# Side-chain changes in an antibody Fv against a CBS domain-containing protein

The target was a CBS domain-containing protein from Propionispora.

Target sequence: MAVKKIMTSERVYTTVSVQRAERIAEECGVGLVLVEAEVKSGNKYMNDFEVAGPVGNVEKFLVRLKDVEVL

Starting Fv, numbered sequentially along each chain: VH: QVQLVESGPALVKPTQTLTLTCSFSGFPLTPRTIGLSWIRQPPGKALEWLALINYKDAKTYSSSLKTRLTISKDTSKSQVVLTMTNMDPVDTATYYCARQIITILPFDTYFDLWGRGTLVTVSS VL: QPVLTQPPSASGTPGQRVTISCSGSSSISDFSGVSWYQQVPGTAPKLLIYGDSNRHSGVPDRFSGSKSATSASLAISGLQSEDEADYYCAASKISRPYKLVFGGGTKLTVL

The two are predicted to dock like this:
């Protein structure tokens, strides 16, 4: 019996590089779209992504992204 | 009325820099699902995607060619420009610009509008 | 680098049904929806199918697309002489959907 997964999307801003975010997305099984690169926010540069996939996978992605983010 | 037109054709010498312009008309590049890409095809060979510029100027390049490519857009002129440095005879190809659609629930990407293509010949 | 593999050639006679496969170097389910393009020699490619199975506007319904766990397929039923062309599949990994990859192409000959 297959369980139908609930899908979601989130907008996320992060200091994590595009290349690293893509690797994390692949590992978590989510889709990742780069909306805007290297947006200046205070003294940091942020990448603007849209992430989508099964709710649990998106949640895992967001946790992993925060774990590697430079403050 | 909806169309893409590449500049050229071009004859360049090895080591020179290629600059191609894609003029677009009949649609805007402002929707978040729309980007504009360059794709090339050497004579008798397969299509190869090169670069994309999206509605917010995010730029994506083929991994193998990214050190040689620059893409930009000038919305005041309705143009997207590709620059490719250090041209070599193996870069001889027809170069296309194409409108790329990208969606994310479901994830889908495709080229729904193509230019006629422009021949770029690299020879001494 | 993901790779999409197509047979280099295919053939059929008028009225036949032919299929062209497209398989990935990893599971095809890791890719975006698959799109298919027709290129008549000397012309630009044109979109046939997007999102695995959706026909682009103006494409005859004898063209159809499908995807399984291991591959995507383009099917042409009621083959006609004007279908003689090169056919390309394209997709991207869902983790980097802007970095689209084309298959190597299939030359379809109508006998």

All structures and binding outcomes described here were predicted by computer, and none came from an experiment.

## Heavy A58M

Heavy A58, in CDR-H2, rested against target L34. With methionine in its place, the modelled interaction got weaker, and the starting Fv remained the working design. The variant could not be placed reliably on the target, so its contacts offered no explanation, though the longer side chain may have lacked room.

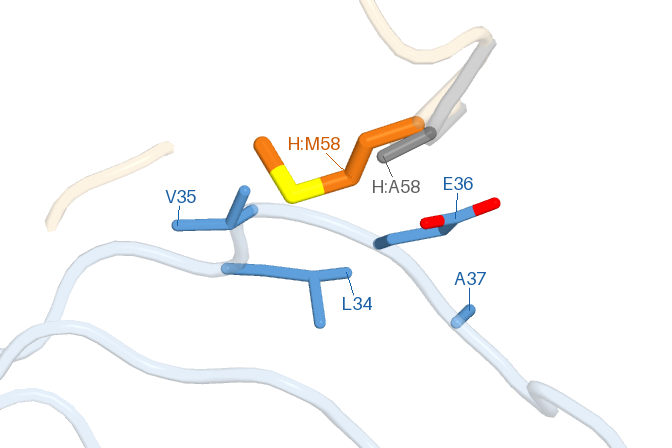
Heavy A58M is overlaid on the earlier pose near target L34, V35 and E36, with the old side chain gray, the new one orange and target residues blue. Dashes in these pictures mark polar contacts in a single prediction; the text counts only contacts that most of the models share.

## Light P97M

Light P97, in CDR-L3, lay against the target strand residues L32 and V33. Changing it to methionine made the modelled interaction much stronger, and this variant became the working design.

M97 kept those contacts and added a backbone-to-backbone hydrogen bond with target L32, while neighbouring light Y98 gained contact with target V18 and E22. Proline has no amide hydrogen and restricts the backbone, so its removal probably let the loop pair better with the strand. How much the methionine side chain itself contributed was unclear.

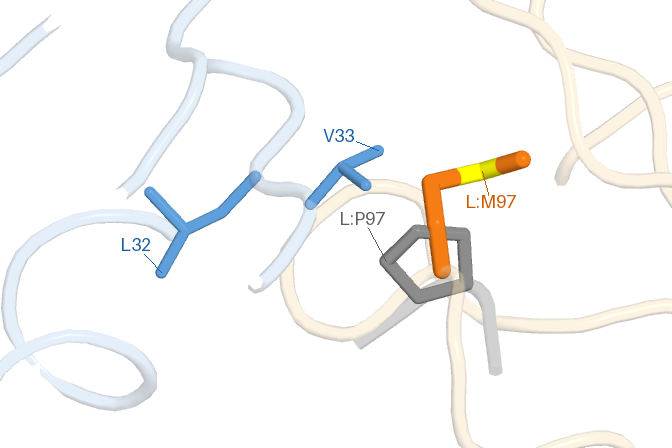
Light P97M is shown beside target L32 and V33.

## Light R96G

Light R96, in CDR-L3, touched E22 and formed a salt bridge with E26, both on a target helix. Glycine here left the modelled interaction much weaker, and arginine was retained.

G96 only grazed E22. Light M97 gained contact with E22 but lost its backbone bond to target L32, while light I94 lost target G31 and heavy F107 lost target A52. Both the missing positive charge and glycine's flexibility may have unsettled the loop.

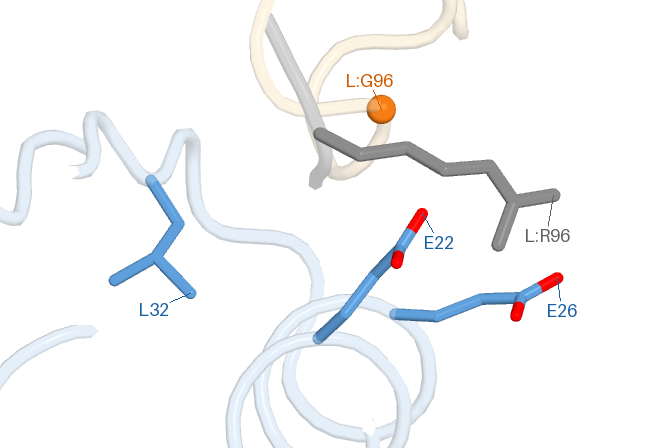
Light R96G is shown with target E22, E26 and L32.

## Heavy F107Q

Heavy F107, in CDR-H3, covered target G31 and A52 and was changed to glutamine. The modelled interaction stayed about the same, and the change was not kept. Q107 hydrogen-bonded to the backbone of A52, and heavy I104 picked up target G31 and L32, which may have offset the loss of the ring.

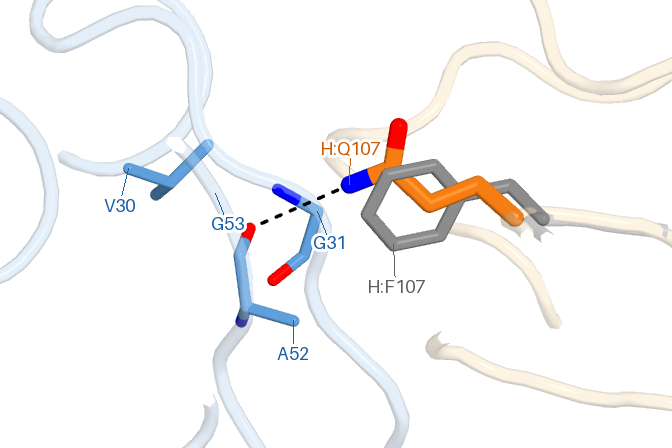
Heavy F107Q appears beside target G31 and A52.

## Light K93D

Light K93, in CDR-L3, formed a salt bridge with target E26. When aspartate replaced it, the modelled interaction became far weaker, so lysine stayed. No dependable pose emerged for the variant. A plausible cause was that the charge reversal turned attraction to the acidic helix into repulsion.

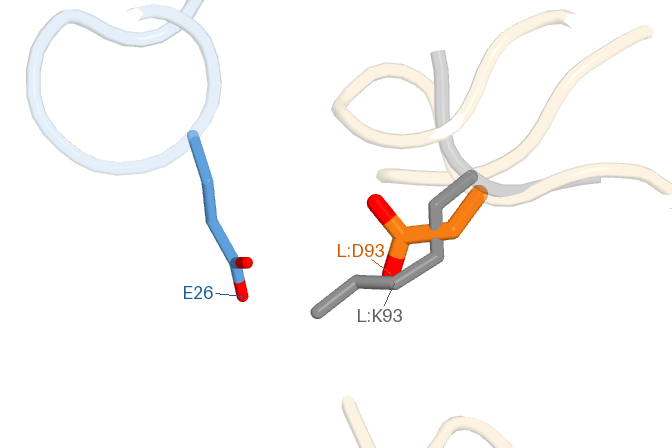
Light K93D is overlaid on the earlier pose next to target E26.

## Light Y98N

In the working design, light Y98 of CDR-L3 touched target V18, E22, V33 and L34 and hydrogen-bonded to E22. Asparagine at this position strengthened the modelled interaction, and the change was carried forward alongside light P97M.

N98 sat against target L34 and hydrogen-bonded to its backbone, as the tyrosine had in the starting Fv. A short polar side chain bonded to the strand apparently suited this loop better than a ring with wider contacts.

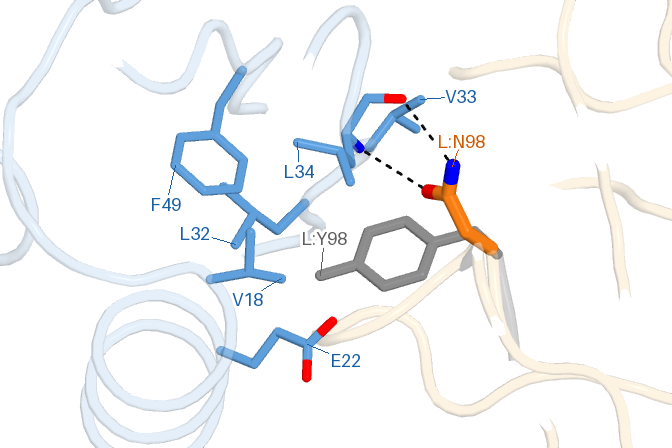
Light Y98N is shown among target V18, E22, V33 and L34.

## Light I94L

Light I94, in CDR-L3, touched target V30 and G31 and shared a backbone hydrogen bond with target L32. A change to leucine made little difference to the modelled interaction and was set aside. L94 kept the backbone bond without the packing, suggesting that the packing added little.

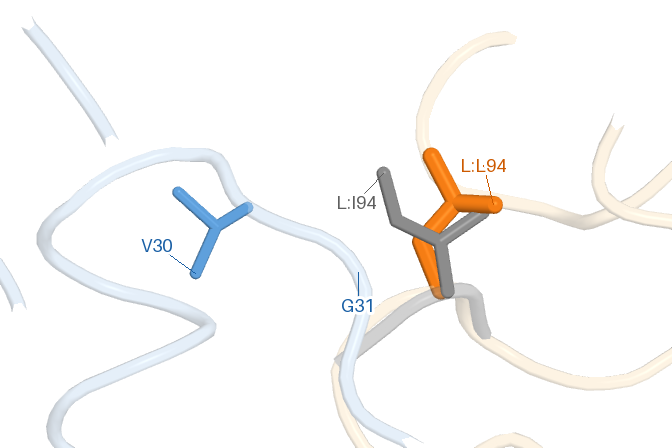
Light I94L is drawn with target V30 and G31.

## Light S95A

Light S95, in CDR-L3, sat against A25 and E26 of the target helix. With alanine there, the modelled interaction held steady, and the working design kept serine. A95 touched the same residues, so the hydroxyl was probably dispensable.

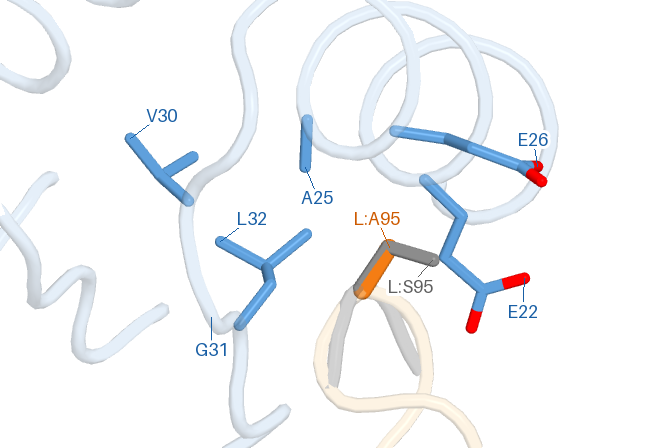
Light S95A appears near target E22, A25 and E26.

## Light I94R

Arginine replaced light I94, which lay against target V30 and G31 and bonded to the target L32 backbone. The modelled interaction was essentially unchanged, and isoleucine stayed. Only the backbone bond remained, a contact that presumably did not depend on a hydrophobic side chain.

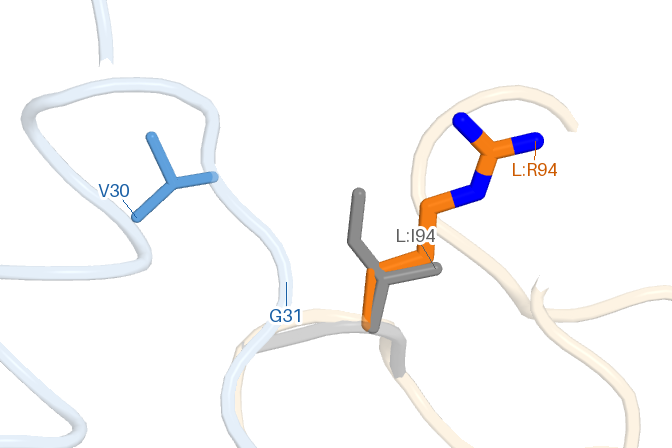
Light I94R is shown beside target V30 and G31.

## Light I94M

Light I94, with its contacts to target V30, G31 and L32, was changed to methionine. This left the modelled interaction much as it was, and the variant was not adopted. M94 gave up the packing but held the backbone bond to L32, suggesting that side-chain branching was unnecessary here.

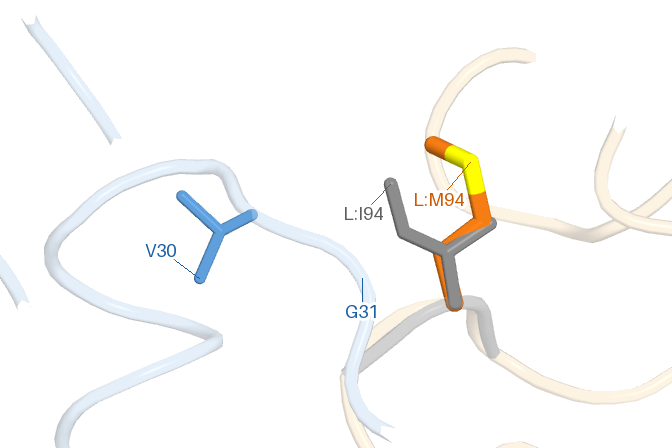
Light I94M is drawn next to target V30 and G31.

## Heavy F107V

Valine replaced heavy F107, whose ring lay over target G31 and A52. No clear shift in the modelled interaction followed, and phenylalanine was retained.

V107 made no lasting contact with the target. Heavy I102 and I104 both reached target V33, and heavy L105 traded target M7 for S9. The rest of CDR-H3 seemed able to compensate for the missing ring.

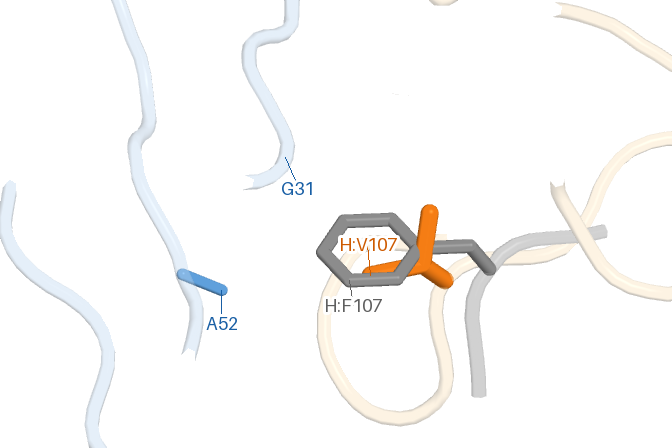
Heavy F107V is shown with target G31 and A52.

## Light I94K

Lysine took the place of light I94, the neighbour of target V30 and G31 and backbone partner of target L32. The modelled interaction remained comparable, and the working design was left alone. Like leucine, arginine and methionine, lysine preserved only the backbone bond, which pointed to the main chain as this position's useful part.

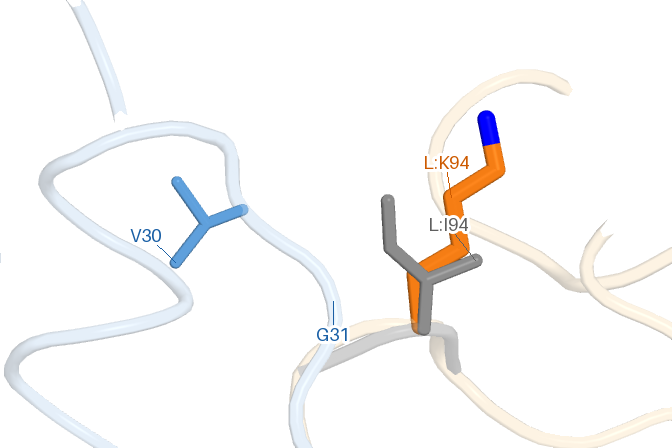
Light I94K appears beside target V30 and G31.

## Heavy L105I

Heavy L105, in CDR-H3, touched the target strand residues M7 and A52. Its isomer isoleucine gave a modelled interaction of similar strength and was not carried forward. I105 kept only A52, while heavy I104 gained target V33, perhaps an even exchange of hydrophobic contacts.

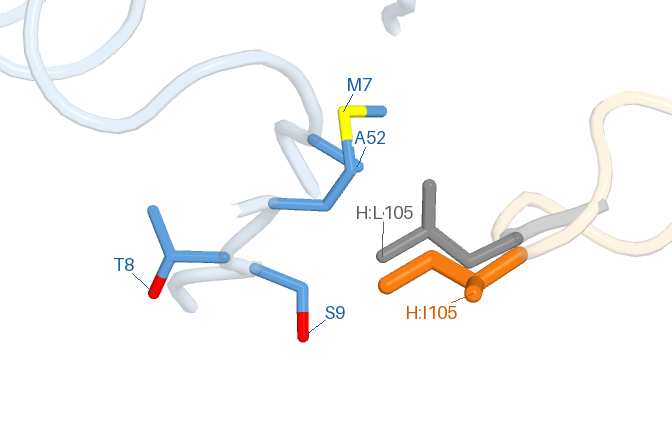
Light on the target side are M7, S9 and A52, drawn around heavy L105I.

## Heavy R32Y

Heavy R32, in CDR-H1, formed a salt bridge with target E50. After a change to tyrosine, the modelled interaction was about as strong as before, and arginine stayed.

Y32 hydrogen-bonded to E50 and leaned on target V35, and heavy I102 reached target V33. Meanwhile, heavy N54 lost its bond to the target L34 backbone and heavy Y55 lost V35. These gains and losses probably cancelled.

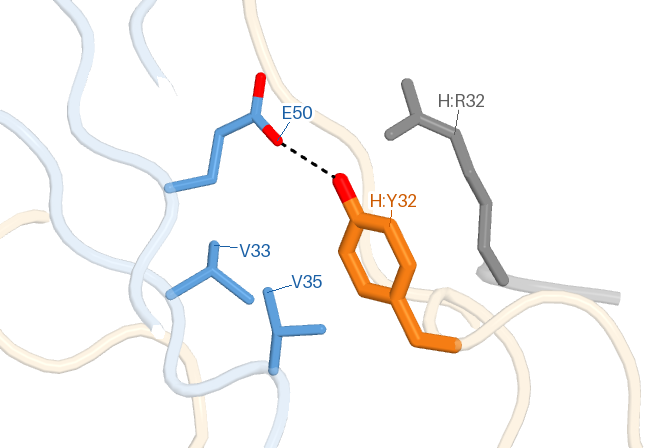
Heavy R32Y is shown with target V33, V35 and E50.

## Heavy L105V

Heavy L105, in contact with target M7 and A52, was shortened to valine. The modelled interaction hardly moved, and leucine was kept. V105 had no consistent hold on the target, while heavy I104 again met target V33. Together with the isoleucine variant, this suggested that the contacts at position 105 were replaceable.

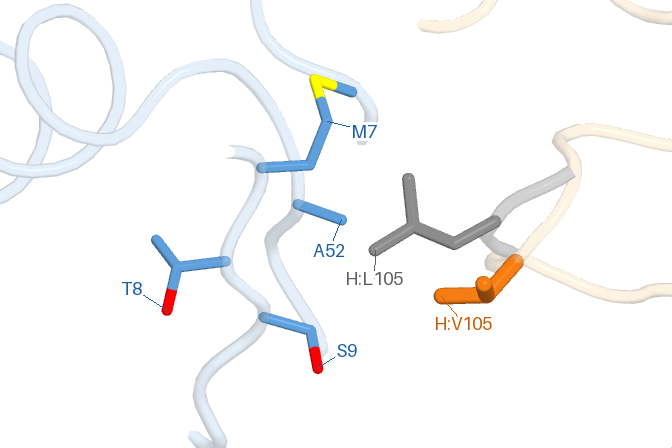
Heavy L105V appears near target M7, S9 and A52.

## Heavy R32I

Isoleucine replaced heavy R32, the salt-bridge partner of target E50. The modelled interaction showed no appreciable change, and the variant was set aside. I32 rested on target V35 and heavy I102 gained target V33, so hydrophobic contact may have stood in for the charge pair.

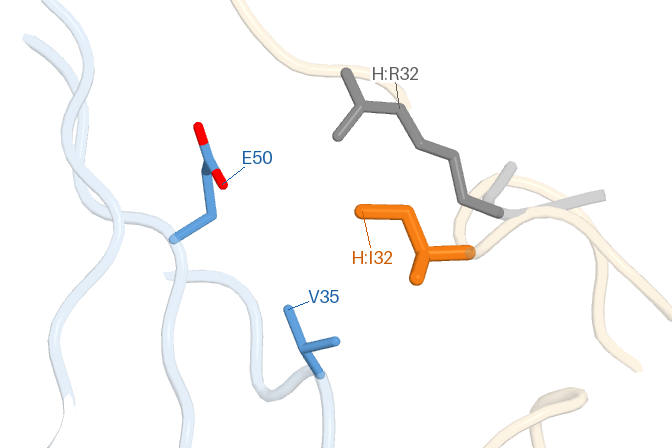
Heavy R32I is drawn with target V35 and E50.

## Light P97M/Y98N and the target's preferences

The best design overall carried light P97M/Y98N and the original heavy chain. Its modelled interaction was much stronger than that of the starting Fv, and its interface was predicted with confidence.

Final sequence: VH: QVQLVESGPALVKPTQTLTLTCSFSGFPLTPRTIGLSWIRQPPGKALEWLALINYKDAKTYSSSLKTRLTISKDTSKSQVVLTMTNMDPVDTATYYCARQIITILPFDTYFDLWGRGTLVTVSS VL: QPVLTQPPSASGTPGQRVTISCSGSSSISDFSGVSWYQQVPGTAPKLLIYGDSNRHSGVPDRFSGSKSATSASLAISGLQSEDEADYYCAASKISRMNKLVFGGGTKLTVL

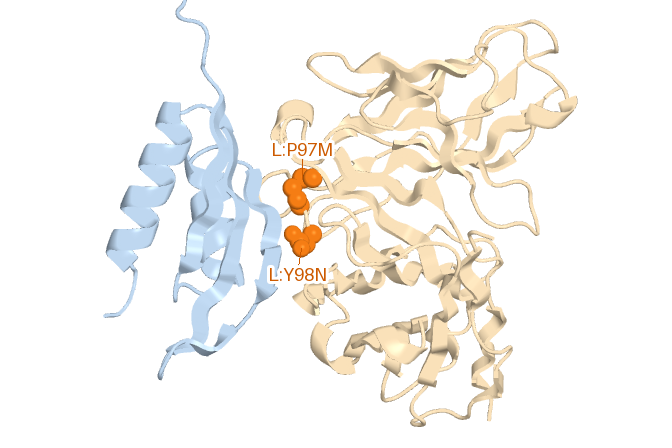
The whole final complex is shown with the target pale blue, the binder pale orange and the side chains changed by light P97M/Y98N as orange spheres.

The predictions favored a CDR-L3 that hydrogen-bonded along the target strand from L32 to L34 and offered positive charge to the helix bearing E22 and E26. On the light chain, that meant a backbone free to pair at 97, as with methionine, a short polar asparagine at 98, lysine at 93 and arginine at 96. Light 94 accepted aliphatic, sulfur-containing or basic side chains, all of which kept its backbone bond, and light 95 accepted either serine or alanine.

On the heavy chain, the predictions favored a small alanine over methionine at 58 and showed no clear preference among the residues tried at 32, 105 and 107. The choices to avoid for predicted binding were proline at light 97, glycine at light 96, an acidic residue at light 93 and probably added bulk at heavy 58, although the last two lacked a reliable pose to explain them.